Side-chain swaps in a minibinder against UPF0201 protein CXX67_07750

The binder covers a patch of helices and loops on UPF0201 protein CXX67_07750 from Nitrososphaerota. This surface combines a largely helical site that accommodates an aromatic ring, a loop presenting proline and leucine, and an acidic edge.

Target sequence: MRSLDVNCKVSAFCTINASEDMEKVRTAVSNILTDMDEKITGDSLVVNSSNYESLTKIYETMRSRRTKSAYRRHLMRNMAKDSTWFYLNKQAAFANVIALCDEADESPLGPIKVVLHSKNIEDVIDWLVSDAE

Starting binder, 73 residues: MRKAVGDLIWNLALYAALNGARMTEGELEEFKRGIRALIKLPLTPEDKATLRKIIKYAEKQYRKGKEEEAAAQ

Structure prediction before any mutation:
Amino acid sequence: MRSLDVNCKVSAFCTINASEDMEKVRTAVSNILTDMDEKITGDSLVVNSSNYESLTKIYETMRSRRTKSAYRRHLMRNMAKDSTWFYLNKQAAFANVIALCDEADESPLGPIKVVLHSKNIEDVIDWLVSDAE
Amino acid sequence: MRKAVGDLIWNLALYAALNGARMTEGELEEFKRGIRALIKLPLTPEDKATLRKIIKYAEKQYRKGKEEEAAAQ
């Protein structure tokens, strides 16, 4: 994974429905985001890291040309001053598969919302979806 | 009972996520038929709504898979 020279905070949010096993939801998130600080808030799992290296598995998935253009479109569309976000399928994540959702309801039990925060958010986006190695 | 229903719903959603794009049309129809049978059981409205979302999701994944096959010819 190429190094990122700017600060980036990584957060993710995932509902834990009453019918779901909490450990499976934790596994789904931890499979795709490494070394996160976990917190249960109400009926949601919230994870945070100030270390962009938590994105390693997602970064490697974005190396494929087929997926990169979809991720670029979502990251640019969702970009705010200092943040962007995207959705991943929760069940796919449980099986170690990183699958981009176009909308929240493309994950029948709710998606994993990944949020990136940086004062240099355009640099983070470029780093994530560049054609470089 | 409640845990078993939750595990079943999780596993159906998981199956659709992993296999939906590669299903044949017959496999998709069999999958949908099975879920429709479950919807007829006295489940909660929330569980029934989730099962309907799984059907819609499987249909969408199937269509995406067919579009990718057409583009790859």

On the binder's first helix, Trp10 nestles among target Glu20, Lys24, Val25, Lys90, Gln91 and Phe94. The binder's third helix runs past target Pro108 and Leu109 toward the acidic Asp102 and Glu106. Each candidate makes one or more swaps in the baseline, the best binder so far, and is compared with it. Every structure and effect described here is computed, and none rests on a binding measurement.

What does Asp47→His do on the third helix?

Prediction: Affinity is expected to stay about the same. Histidine rests against target Ser19, which aspartate only grazes, but the closer contact brings no clear benefit. The baseline keeps Asp47.

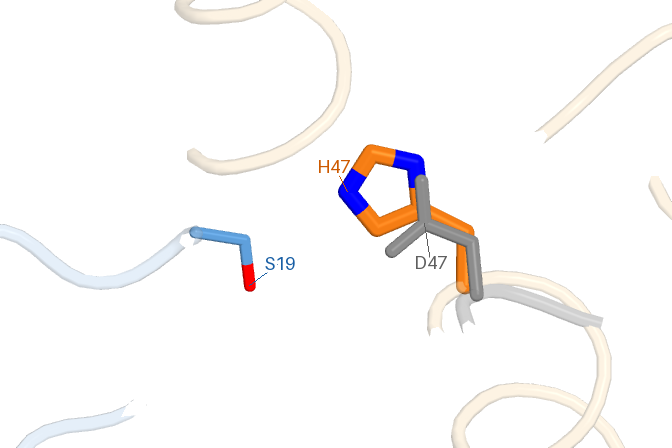
Asp47→His beside target Ser19, with the old side chain in gray, the new one in orange and target residues in blue. Throughout, dashed lines are the polar contacts of just the one model drawn; the discussion ignores those that don't recur across predictions.

How do Leu14→Thr and Ala17→Tyr fare together on the first helix?

Prediction: The pair is tolerated in silico but is not carried forward. Threonine trades leucine's packing against target Gln91 and Phe94 for a hydrogen bond to Gln91, while tyrosine extends alanine's contact with target Ala92 to Asn89 and Gln91. Binder Leu18, Thr50 and Lys53 lose contacts, so gains and losses may cancel.

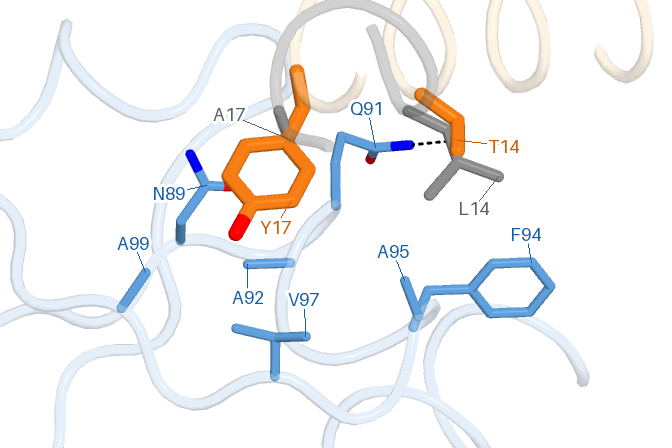
Leu14→Thr and Ala17→Tyr with target residues including Asn89, Gln91, Ala92 and Phe94.

What follows from Lys53→His on the third helix?

Prediction: No real change in affinity is expected, and Lys53 stays. Histidine still lies against target Pro108, adds Asp105 and hydrogen-bonds to the backbone of both. Such bonds may do little more than replace bonds to water.

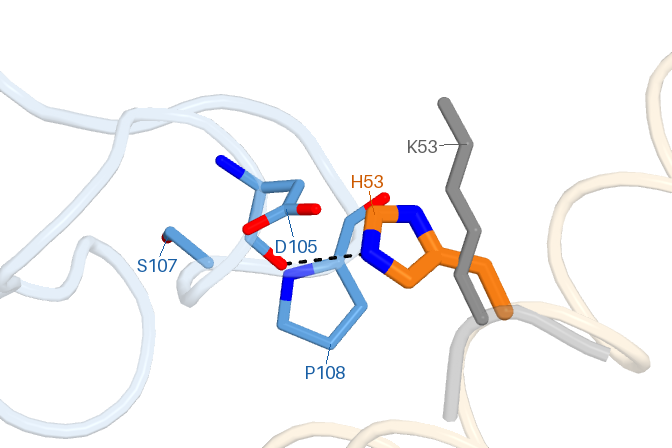
Lys53→His near target Asp105, Ser107 and Pro108.

What if the first helix carries Trp10→Val and Ala13→Tyr?

Prediction: This candidate is predicted to bind far worse and is set aside. It cannot be placed reliably on the target, so its contacts are unknown. Valine probably cannot fill tryptophan's broad site, and tyrosine may crowd the spot where alanine meets target Gln91, but the two effects cannot be separated.

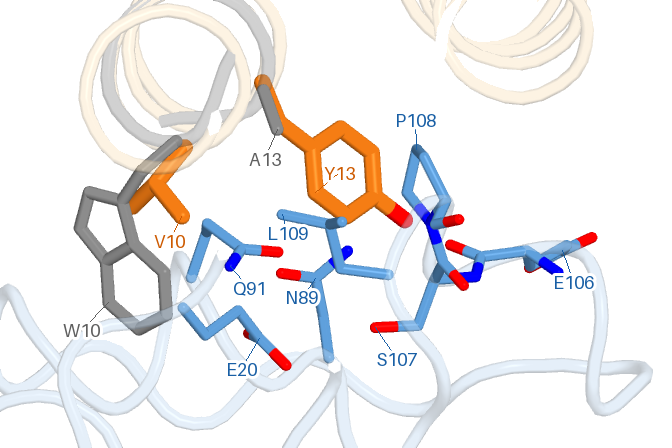
Trp10→Val and Ala13→Tyr laid onto the baseline's pose, with target residues including Glu20, Gln91, Pro108 and Leu109.

How does Leu14→Tyr compare on the first helix?

Prediction: It performs about as well as the baseline in silico and is not adopted. The ring keeps leucine's contact with target Phe94 and exchanges Gln91 for Ala95. Some packing appears elsewhere, perhaps offset by lost salt bridges from binder Asp7 to target Lys24 and binder Lys64 to target Asp102.

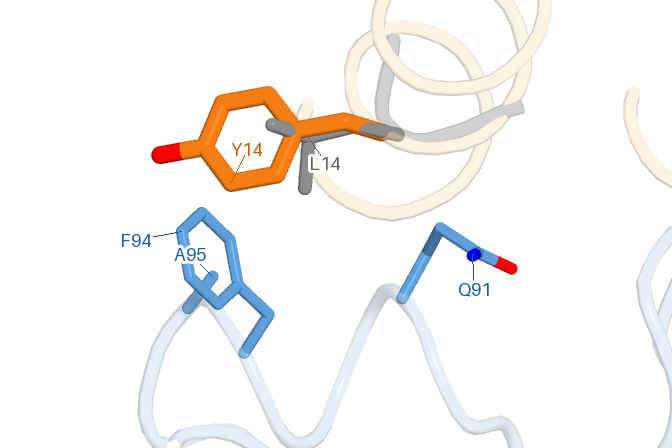
Leu14→Tyr beside target Gln91, Phe94 and Ala95.

What is the effect of Tyr57→Leu on the third helix?

Prediction: The swap is expected to enhance affinity greatly, and this candidate becomes the baseline. Tyrosine hydrogen-bonds to target Asn89 and lies against Glu106 and Pro108, whereas leucine retains only Pro108. Binder Ala13 and Thr50 now also reach that proline, and binder Leu18 meets target Val97, although a few other contacts lapse. The smaller, nonpolar side chain may let both helices settle more snugly around the loop.

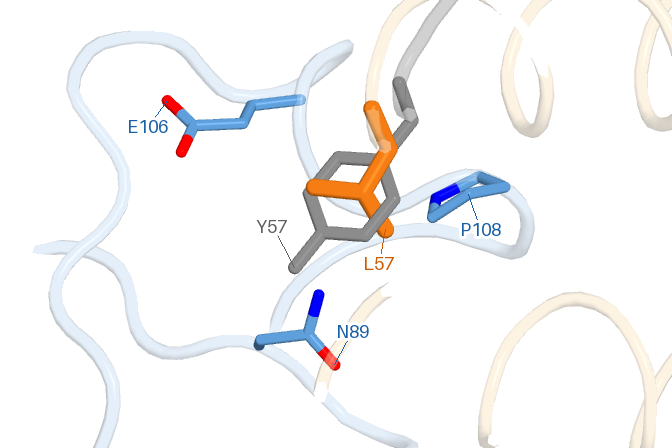
Tyr57→Leu with target Asn89, Glu106 and Pro108.

Farther along that helix, what does Lys64→Arg do?

Prediction: It gives a predicted gain and joins the baseline. In the Leu57 design, lysine forms a salt bridge with target Glu106 alone, while arginine pairs with both Asp102 and Glu106. Its broad guanidinium group plausibly spans the neighboring carboxylates more easily.

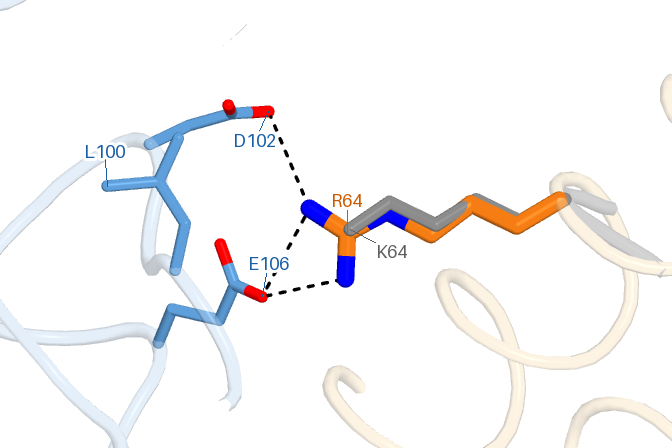
Lys64→Arg with target Leu100, Asp102 and Glu106.

What happens with Ala17→Val on the first helix and Thr50→Ile on the third?

Prediction: Computed binding is essentially unchanged, so neither is kept. Valine sits against target Asn89, Gln91 and Ala92, where alanine makes little contact, and isoleucine covers target Pro108 and Leu109 as threonine does. Binder Ala13 loses target Pro108 and binder Lys60 loses its salt bridge to target Glu106, possibly cancelling the added packing.

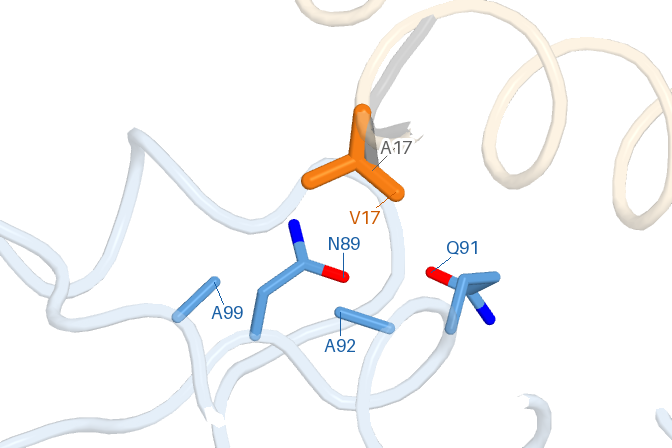
Ala17→Val near target Asn89, Gln91, Ala92 and Ala99.

How does the binder respond to Tyr15→Phe on the first helix?

Prediction: The swap is predicted to be tolerated, without advantage, and Tyr15 remains. Neither ring makes lasting contact with the target, which may be why the hydroxyl matters little, even though binder Asp7 gains a salt bridge to target Lys24.

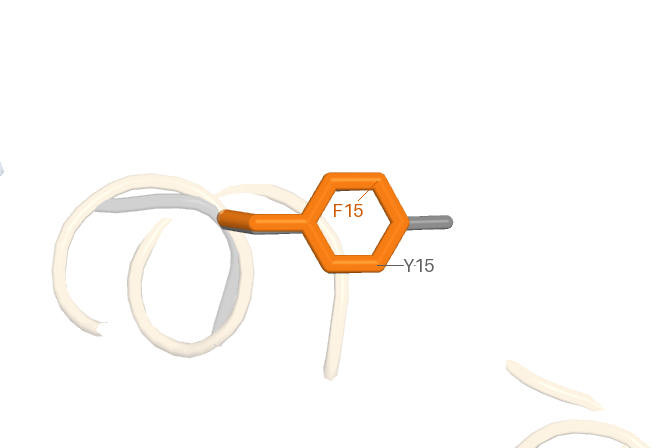
Tyr15→Phe, with no target residue near enough to be drawn.

What comes of Arg2→Tyr in the N-terminal loop with Glu68→Gln on the third helix?

Prediction: The candidate is expected to bind much like the baseline, which stands. Position 2 loses a faint contact with target Ser19, and glutamine only brushes target Arg66, with which glutamate forms a salt bridge. That peripheral charge pair seems to contribute little.

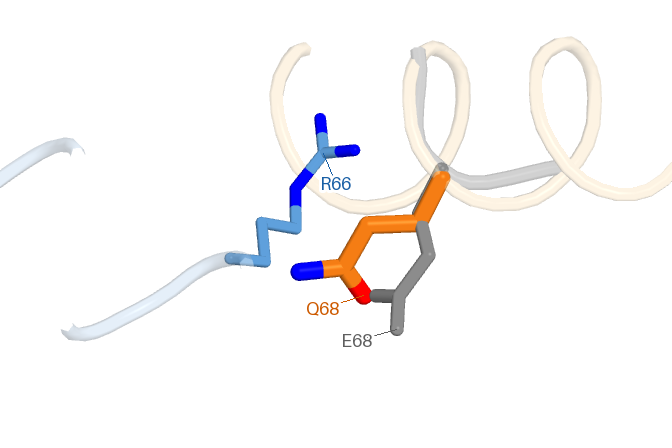
Glu68→Gln beside target Arg66.

What does Lys60→Phe do on the third helix?

Prediction: It is expected to reduce affinity sharply, so Lys60 is retained. Lysine lies along target Asp102 and Glu106 and forms salt bridges with both. Phenylalanine merely touches Glu106, and binder Arg64 loses its bridges too. An uncharged ring here appears to disrupt the whole charge network.

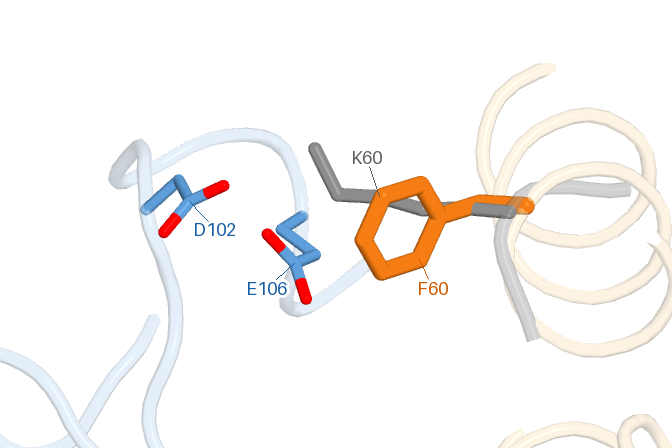
Lys60→Phe with target Asp102 and Glu106.

How does Thr50→Met fare on the same helix?

Prediction: The result is neutral in silico, and the baseline is unchanged. Methionine keeps threonine's contact with target Leu109 but exchanges Pro108 for target Asn17, apparently an even trade.

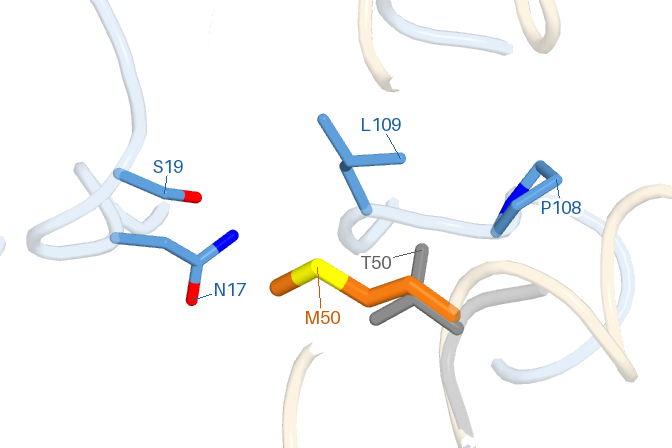
Thr50→Met among target Asn17, Ser19, Pro108 and Leu109.

What about Met1→Ser and Arg2→Asn in the N-terminal loop?

Prediction: This candidate outperforms the baseline in silico, and both swaps are carried forward. A glancing contact with target Ser19 passes from binder Arg2 to Ser1, and neither Met1 nor Asn2 engages the target steadily. These contacts do not explain the gain, and neither swap can be credited alone.

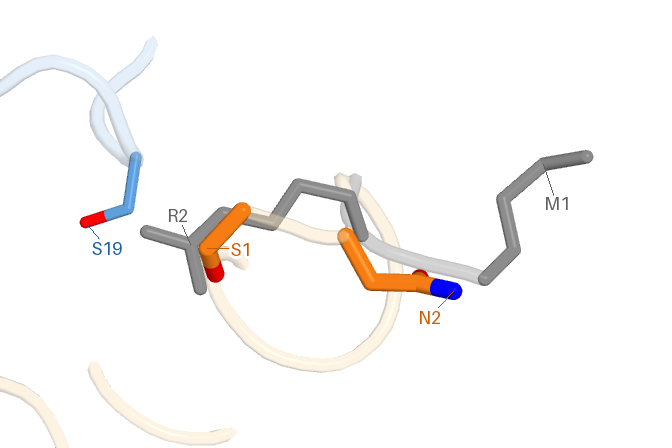
Met1→Ser and Arg2→Asn near target Ser19.

What results from Trp10→Leu on the first helix with Thr50→Tyr on the third?

Prediction: The pair is predicted to be severely damaging and is dropped. No dependable binding arrangement emerges. Leucine may be too small to replace tryptophan between target Val25 and Phe94, though a bulky tyrosine beside target Pro108 and Leu109 could also be responsible.

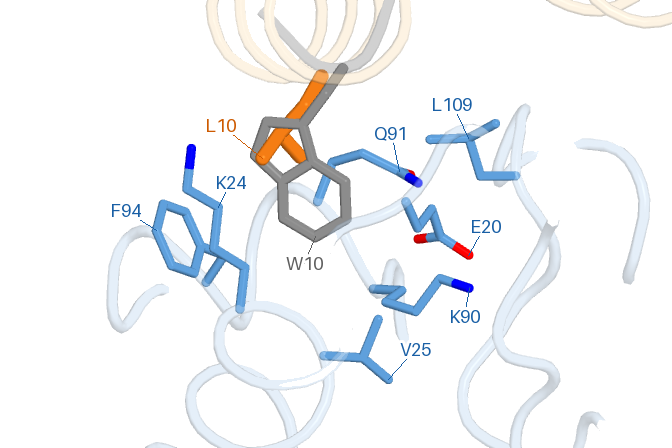
Trp10→Leu with target residues including Lys24, Val25, Gln91 and Phe94.

What does Thr50→Ile do by itself?

Prediction: Modelled affinity holds about level, and Thr50 stays. Both branched side chains lean from the third helix onto target Pro108 and Leu109, suggesting that neither the hydroxyl nor extra hydrophobicity matters much here.

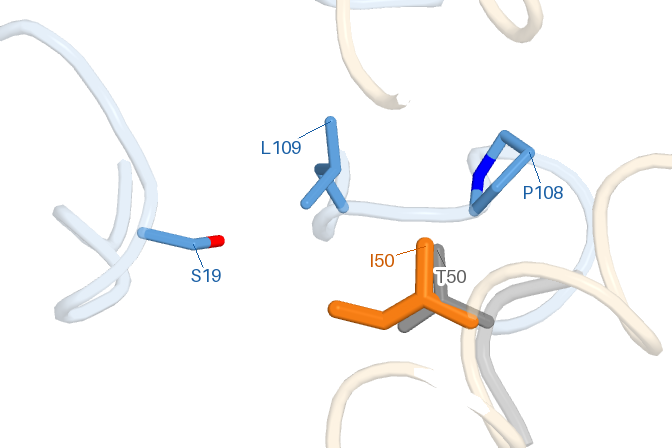
Thr50→Ile with target Ser19, Pro108 and Leu109.

How does Ala71→Glu compare, near the tip of the third helix?

Prediction: There is no clear predicted gain or loss, and Ala71 is kept. Glutamate could in principle pair with target Arg66, but like alanine it only skims that residue.

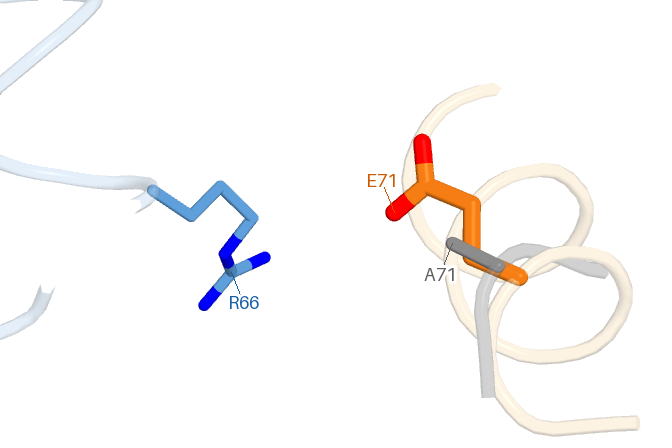
Ala71→Glu beside target Arg66.

The best design overall carries Met1→Ser, Arg2→Asn, Tyr57→Leu and Lys64→Arg. It is predicted to bind far better than the starting binder, with a confidently modelled interface.

Final sequence: SNKAVGDLIWNLALYAALNGARMTEGELEEFKRGIRALIKLPLTPEDKATLRKIIKLAEKQYRRGKEEEAAAQ

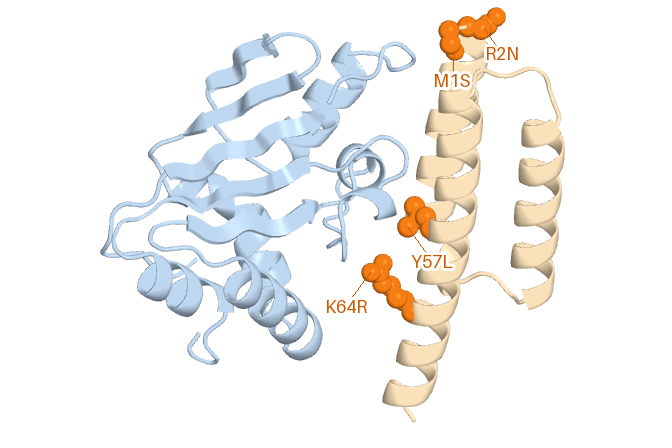
The whole final complex, with the target in pale blue, the binder in pale orange and side chains that differ from the start as orange spheres.

What, then, does this target want from a binder? On the first helix, the predictions favor tryptophan at position 10, flanked by nonpolar Ile9, Ala13, Leu14 and Leu18. On the third helix, they favor leucine over tyrosine at 57, where it joins binder Thr50, Lys53 and Ile54 around target Pro108. Opposite target Asp102 and Glu106, they favor positive charge, with lysine at 60 and arginine at 64. Serine and asparagine at the binder's N-terminus are favored as a pair, for unclear reasons.

The predictions argue against replacing binder Lys60 with an uncharged ring. They also caution against shrinking Trp10, although both candidates that do so add a tyrosine at 13 or 50, which may share the blame. Extra packing or hydrogen bonds from binder positions 14, 17, 47 and 53 bring no clear predicted benefit in these candidates, and position 50 accepts threonine, isoleucine or methionine about equally. Fit around the proline loop and charge matching at the acidic edge appear to matter more than simply adding contacts.